Designing a nanobody against the toxin TscT

A phenylalanine near the N terminus stands out from a largely helical site on TscT, the toxin of a type II toxin-antitoxin system in Staphylococcus. The site mixes hydrophobic side chains with acidic ones, and the binder is a nanobody (VHH).

Target sequence: MNFEMDNLIVAFKVLKGNFEDLKEVQGWFDDENLPYEDHYTMTKDEALSYACGYHEHRIHSKQMFDLLRLYVSDFEKLIEDFKELEKALSDESLTTESDNA

Starting nanobody: QVQLVESGGGMVQPGGSLRLSCAASGFDFSDYPMSWVRRAPGKGPEWVSTISRSGGSTYYADSVKGRFTISRDNAKNTLYLQMNSLKPEDTALYYCARVSVLPSGIAYFSYWGQGTQVTVSS

The predicted pose of the binder on its target:
């Protein structure tokens, strides 16, 4: 309806896109690095290959978690901005009724 | 409560100058980048200019670059737009807008003033 609400909705849509990108990257990571089903017994060669990648996997996991934390912070800020806008619109409505009376 | 109140609009002839002001209250002005956005009759909003929190970085739409200067005084909680060499196509309602920047760097206009009318008539 108004510019502030429309802009807020667009900001939420951009954030949703960032979460979708994060989900896609995590899916790719799982496909590349977690190929075995539950309780699968690795061969010796498979275990050594997996172990060689462990350091890089820890870095990736940390980076994904840091991004998730960041996007959750974005969401919290947007909720704060929404509450601020909701209060302003409520106050405007009351002021308009008072002026008419 | 967040308030943005624009002033300084009016009628000028082509080639003239105007200085717009926007008084901010209800929030910590120095924490937010600020923008000017204008709306010409029958058109949607058009971004004009943005200034960083400190005033150290300024950005302009191509249509106003070299003619308009954005500035701010954080001690007075006031945003300014100096408009020189005005053209009929600059005729619009000019809004002061607060920019919210999310932790990730996503930015959007979280508040707008009521606007001040600028009319450039030949």
């Amino acid at each position: 309806m108004n510019f502030e609400m429309d802009n807020l909705i667009v900001a939420f849509k951009v954030l949703k896109g960032n979460f979708e990108d994060l989900k896609e990257v995590q899916g790719w990571f799982d496909d590349e690095n977690l190929p075995y089903e539950d309780h699968y017994t690795m061969t010796k060669d498979e275990a050594l290959s997996y172990a060689c990648g462990y350091h890089e996997h820890r870095i990736h996991s940390k980076q994904m978690f840091d991004l998730l934390r960041l996007y959750v912070s974005d969401f919290e800020k947007l909720i704060e901005d929404f509450k601020e806008l909701e209060k302003a619109l409520s106050d405007e409505s009351l002021t308009t009724e008072s002026d008419n009376a | 409560q967040v308030q943005l109140v624009e002033s300084g609009g009016g009628m000028v002839q082509p080639g003239g100058s105007l200085r717009l002001s926007c008084a901010a209250s209800g929030f910590d002005f120095s924490d937010y980048p600020m923008s000017w956005v204008r709306r010409a009759p029958g058109k949607g909003p058009e971004w004009v200019s943005t200034i960083s929190r400190s005033g150290g970085s300024t950005y302009y739409a191509d249509s106003v670059k070299g003619r308009f200067t954005i500035s701010r005084d954080n001690a007075k909680n006031t945003l300014y737009l100096q408009m020189n060499s005005l053209k009929p196509e600059d005729t619009a309602l000019y809004y002061c807008a607060r920019v919210s920047v999310l932790p990730s760097g996503i930015a959007y206009f979280s508040y707008w003033g009521q606007g001040t009318q600028v009319t450039v008539s030949s």

All structures and binding outcomes here are computed, not measured. Numbering is sequential along each chain and follows no antibody scheme. Each variant is made from the running best and compared with it. Changed residues always belong to the nanobody, and the partners they touch belong to the target. Changes lie in the CDR3 loop unless noted.

1. Problem: The nanobody's Phe109 makes a backbone hydrogen bond to the target's Asn7. What does F109Y, which adds a hydroxyl to the ring, do? Solution: Predicted affinity is about the same, so the starting design remains the running best. Tyr109 only grazes Glu4 and Asn7, and the hydroxyl appears to find no useful partner.

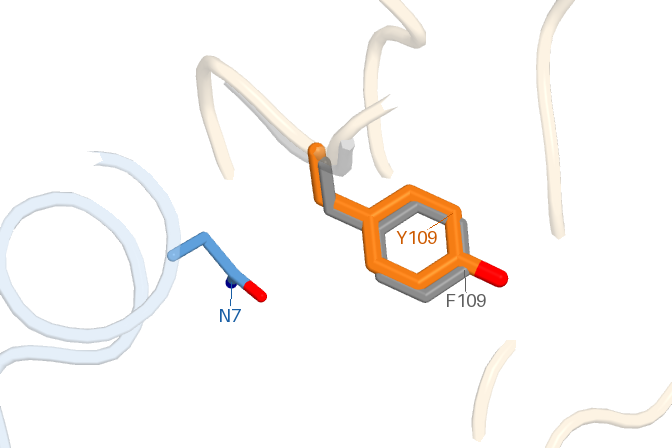
F109Y beside target Asn7, with the old side chain gray, the new one orange and target residues blue. Throughout, dashed lines are the polar contacts of just the one model drawn; the text follows the consensus of the predictions, so the two can differ.

2. Problem: Asp31 in CDR1 has no lasting target contact, while Ser104 rests against Leu70 and Tyr71 and hydrogen-bonds to Asp74 through both backbone and side chain. How do D31S and S104T fare together? Solution: Predicted affinity falls, and neither change is kept. The variant cannot be placed reliably on the target. Threonine's extra methyl may crowd this version of the loop, but the two changes are not separated.

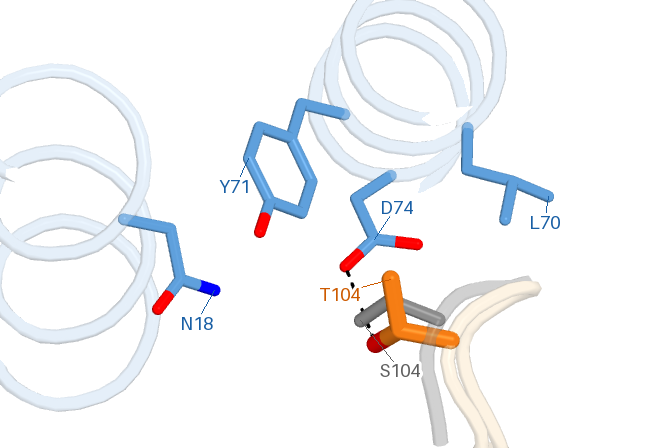
S104T with target Asn18, Leu70, Tyr71 and Asp74.

3. Problem: Leu102 lies against Asp74, Lys77 and Leu78, close to where Ser104 bonds to Asp74. What follows from L102R with S104F? Solution: The pair is expected to hurt greatly and is dropped. No dependable binding geometry emerges. Phenylalanine lacks the hydroxyl that serine offers Asp74, and two bulky side chains may not fit against this helix.

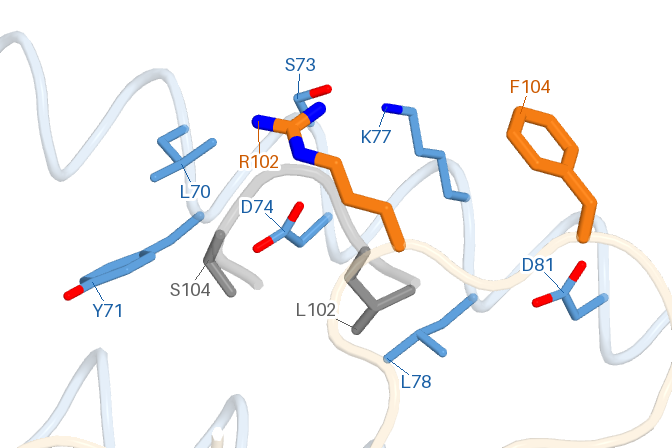
L102R and S104F with target residues including Leu70, Tyr71, Asp74 and Leu78.

4. Problem: Tyr108 contacts Asn7, Leu8, Ala11, Leu78 and Asp81, hydrogen-bonding to the last, whereas Ser110 just brushes Glu4. What happens with Y108T and S110D? Solution: Predicted affinity is far lower, and the running best stands. The new contacts are uncertain. Threonine is probably too short to span the helices as tyrosine does, and aspartate brings negative charge toward an already acidic surface.

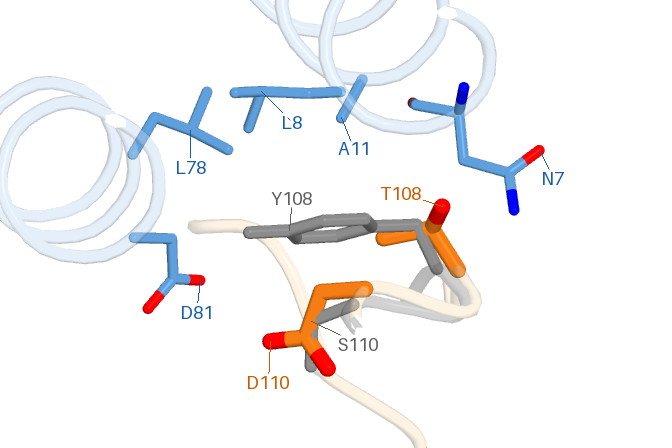
Y108T and S110D laid onto the earlier design's pose, with target Asn7, Leu8, Ala11, Leu78 and Asp81.

5. Problem: Ser100 hydrogen-bonds to Asp81, and the Phe109 backbone to Asn7. Tyr111 leans on Glu84 and Ala88 and bonds to the Glu84 backbone. What is the effect of S100P, F109I and Y111L? Solution: Predicted affinity falls steeply, and the variant is set aside without a trustworthy model of the complex. Proline removes a hydroxyl and restricts the backbone, which could distort CDR3, though no single change can be blamed.

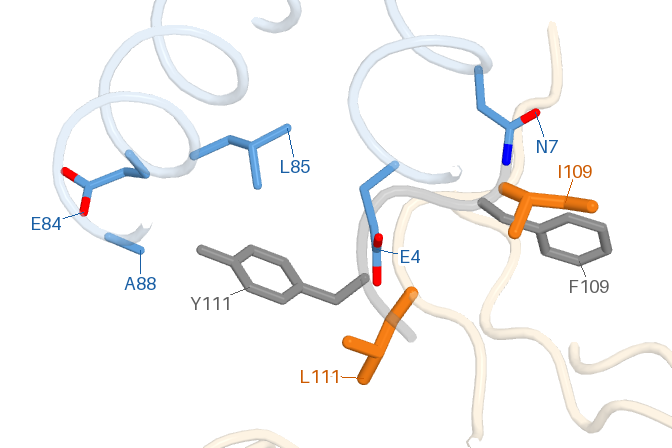
Y111L and F109I with target Glu4, Asn7, Glu84, Leu85 and Ala88.

6. Problem: Leu102 touches Asp74, Lys77 and Leu78, Phe109 bonds to Asn7, and Tyr111 meets Glu84 and Ala88. What if L102N, F109N and Y111K make all three more polar? Solution: This is expected to hurt badly, so the starting design stays. The variant has no settled position on the target. Removing so much nonpolar surface at once may cost the loop both packing and shape.

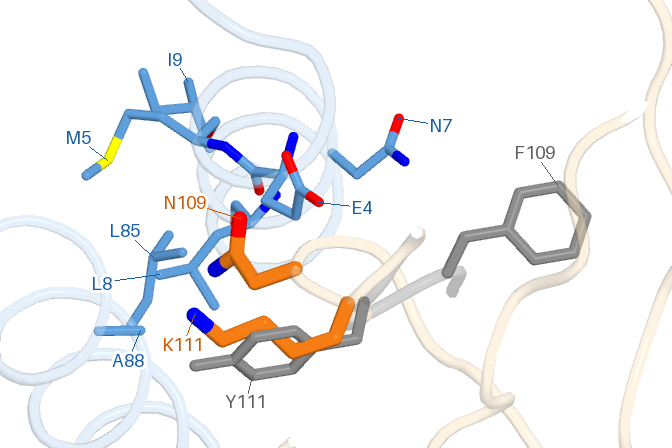
Y111K and F109N laid onto the earlier design's pose, with target residues including Glu4, Asn7, Leu85 and Ala88.

7. Problem: Tyr108 reaches from Leu8 and Ala11 across to Leu78 and Asp81, and Tyr111 sits by Glu84 and Ala88. How does the design respond to Y108H and Y111T? Solution: Predicted affinity is much lower, and both changes are discarded. The bound arrangement is unclear. Histidine retains a ring, but a smaller and more polar one that may suit the leucines poorly. The change at 111 could also contribute.

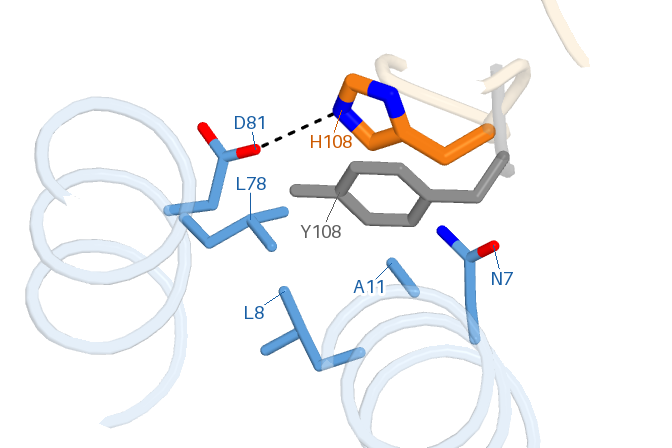
Y108H with target Asn7, Leu8, Ala11, Leu78 and Asp81.

8. Problem: Leu102 covers Asp74, Lys77 and Leu78, and its neighbour Pro103 presses on Ser73 and Asp74. What comes of L102F with P103N? Solution: Predicted affinity falls sharply, leaving the running best unchanged. No new contacts can be assigned with confidence. The phenyl ring may be too large for its place, and losing proline may loosen the turn facing Asp74.

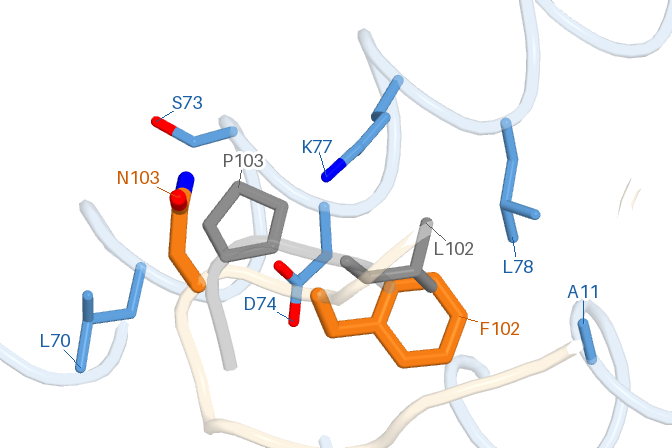
L102F and P103N with target residues including Ser73, Asp74, Lys77 and Leu78.

9. Problem: Leu102 meets Asp74, Lys77 and Leu78 without a hydrogen bond, and Phe109 holds Asn7 through its backbone. What do L102T and F109T do? Solution: Predicted affinity rises, and this variant becomes the running best. Thr102 hydrogen-bonds to Asp74 while still packing against it and Leu78, but Thr109 hardly reaches Asn7. Elsewhere, the nanobody's Arg98 gains a salt bridge to Asp81, its Ile106 meets Ala11, and its Ser110 meets Asp81. Its Gln1 leaves Asp91, its Tyr108 leaves Asn7, and its Tyr111 loses the bond to Glu84. The new bond to Asp74 is a plausible cause, although neither change is tested alone.

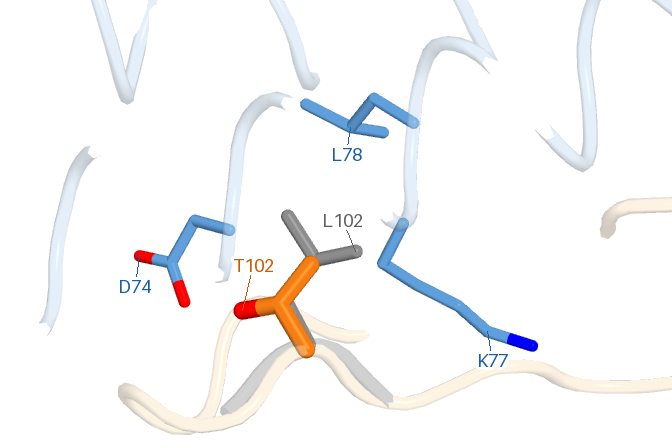
L102T with target Asp74, Lys77 and Leu78.

10. Problem: Thr102 and Ser104 now both bond to Asp74, and Thr109 skims Asn7. What happens when T102L and T109F restore the original residues alongside S104T? Solution: The combination is expected to hurt severely, so variant 9 remains the running best. No reliable complex is predicted. This is simply the starting design plus S104T, which suggests that Thr104 fits poorly in that setting, where Leu102 offers Asp74 no hydroxyl.

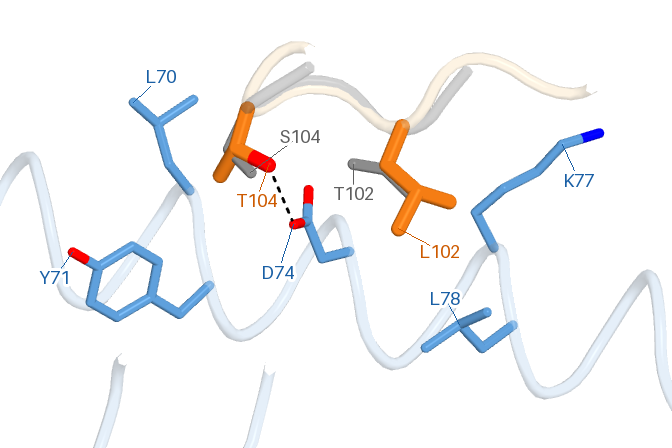
S104T and T102L with target Leu70, Tyr71, Asp74, Lys77 and Leu78.

11. Problem: In the running best, Tyr111 rests on Leu85 and Ala88. What does Y111L do by itself? Solution: Predicted affinity is higher, and the change is carried forward. Leu111 makes only glancing contact with Glu4, so the contacts do not explain the gain. The same change appears in variant 5, whose loss probably owes more to the accompanying changes or the different background.

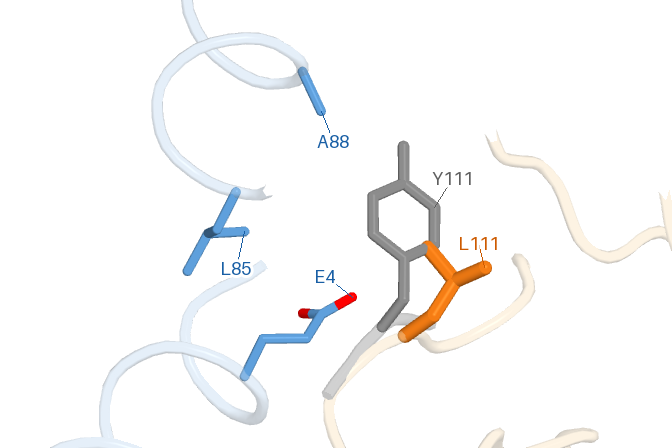
Y111L with target Glu4, Leu85 and Ala88.

12. Problem: Arg53 in CDR2 has no stable partner, Ser104 touches Leu70 and Tyr71 and bonds to Asp74, and Thr109 brushes Glu4 and Asn7. How do R53S, S104T and T109F fare? Solution: Together they are expected to help, and all three enter the running best. Ser53 likewise makes no lasting contact. Thr104 keeps serine's interactions and adds packing against Asp74, while Phe109 lies against Asn7 and regains the backbone bond. That closer hold on Asn7 may contribute. Given variants 2 and 10, tolerance of Thr104 seems to depend on its surroundings, perhaps on Thr102.

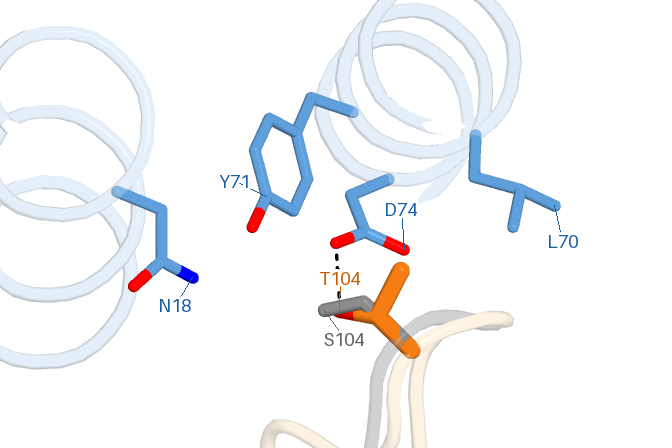
S104T with target Asn18, Leu70, Tyr71 and Asp74.

13. Problem: Thr104 contacts Leu70, Tyr71 and Asp74, and Phe109 both touches and bonds to Asn7. What results from T104S with F109Y? Solution: Predicted affinity rises, making this the running best. Ser104 gives up the packing against Asp74 but keeps both hydrogen bonds, and Tyr109 holds Asn7 as phenylalanine does. These contacts offer no clear explanation. Since F109Y is neutral in variant 1, an easier fit for serine is possible, but the background has changed.

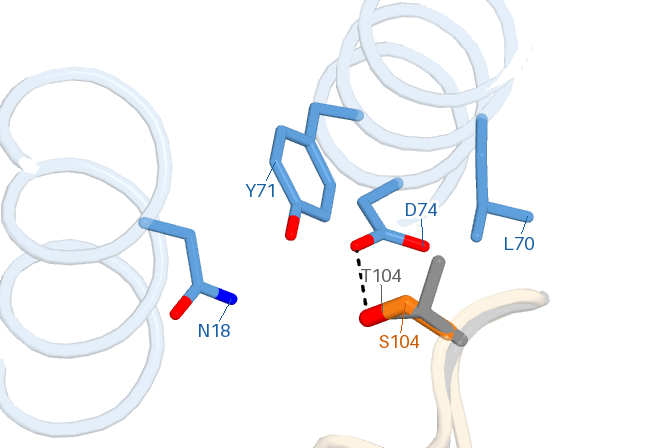
T104S with target Asn18, Leu70, Tyr71 and Asp74.

14. Problem: Pro103 now sits against Ser73, Asp74 and Lys77, while Tyr108 lies among Leu8, Ala11 and Leu78 and bonds to Asp81. What about P103T with Y108V? Solution: Predicted affinity is far lower, and neither change is retained. The variant's placement is uncertain. Valine is hydrophobic but has neither tyrosine's reach nor its hydroxyl, and replacing proline may relax the loop.

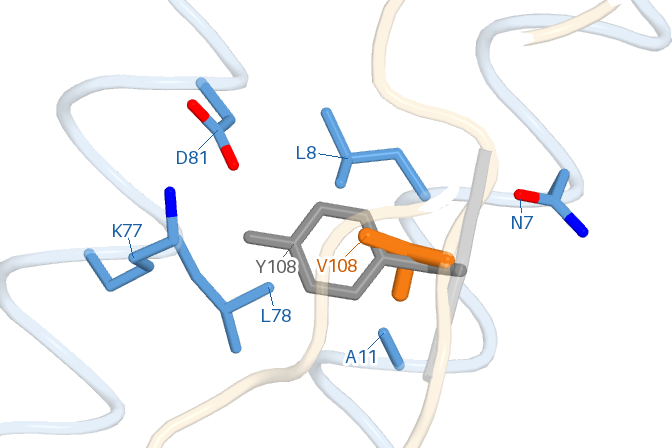
Y108V laid onto the earlier design's pose, with target residues including Leu8, Ala11, Leu78 and Asp81.

15. Problem: Ser100 only lightly touches Lys77 and Asp81, and Tyr108 gives Asp81 a hydrogen bond. What if S100G and Y108F remove both hydroxyls? Solution: The changes are expected to hurt a great deal, so variant 13 stays. No convincing bound structure is found. The ring alone may be insufficient without the bond to Asp81, though glycine's flexibility could also be responsible.

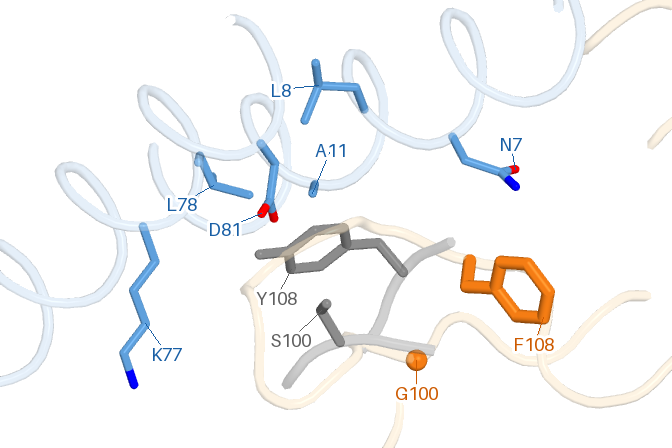
Y108F and S100G with target residues including Leu8, Lys77, Leu78 and Asp81.

16. Problem: With Ser100 at the fringe of Lys77 and Asp81, and Tyr108 against Leu8, Ala11, Leu78 and Asp81, what do S100N and Y108H bring? Solution: Predicted affinity falls a long way, and the variant is dropped. Its contacts cannot be read reliably. Histidine can form hydrogen bonds but may not reach Asp81 while packing against the leucines, and asparagine may crowd the loop.

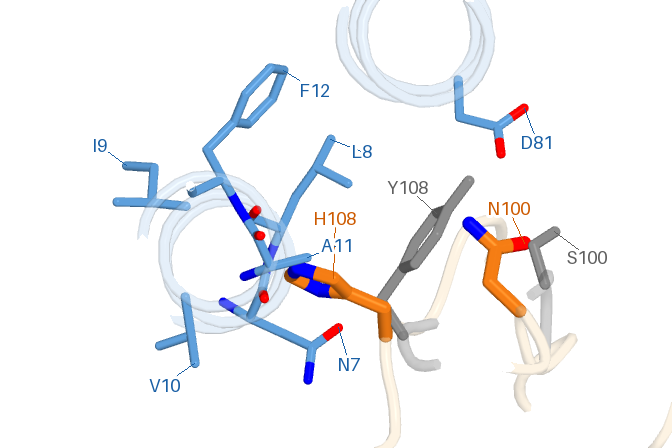
Y108H and S100N laid onto the earlier design's pose, with target residues including Asn7, Leu8, Ala11 and Asp81.

The best design overall is variant 13, which carries R53S, L102T, F109Y and Y111L. Its predicted affinity is far higher than that of the starting design, and its interface is modelled with confidence.

Final nanobody: QVQLVESGGGMVQPGGSLRLSCAASGFDFSDYPMSWVRRAPGKGPEWVSTISSSGGSTYYADSVKGRFTISRDNAKNTLYLQMNSLKPEDTALYYCARVSVTPSGIAYYSLWGQGTQVTVSS

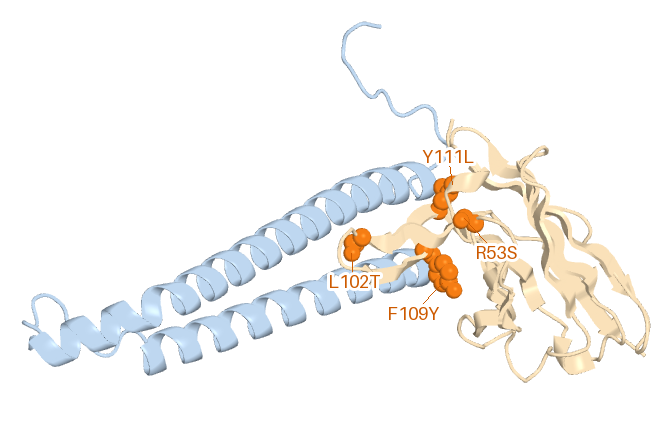
The final complex, with the target pale blue, the nanobody pale orange and side chains that differ from the start as orange spheres.

The predictions favor a CDR3 that supplies hydroxyls to the target's aspartates while covering the nonpolar surface beside them. Small hydroxyl-bearing residues suit nanobody positions 102 and 104, where threonine and serine both bond to target Asp74, with Pro103 between them. Position 108 favors tyrosine, which packs against target Leu8, Ala11 and Leu78 and bonds to Asp81. Every variant replacing it has much lower predicted affinity, although each also carries a second change.

Around this core, the nanobody's Ile106 covers target Ala11, Val14 and Leu15, and its Arg98 pairs with target Glu84. Its framework residues Arg39, Pro45, Tyr95 and Trp112 surround the target's Phe3. Position 109 is more permissive, with the best design placing an aromatic residue against target Asn7, and leucine is favored over tyrosine at 111 in the one direct comparison.

The predictions argue against variants that put bulky residues at 102 or 104, replace Ser100, Pro103 or Tyr108, or add an acid at 110. Those warnings come from combined changes, so they identify risky choices without fixing the cost of each.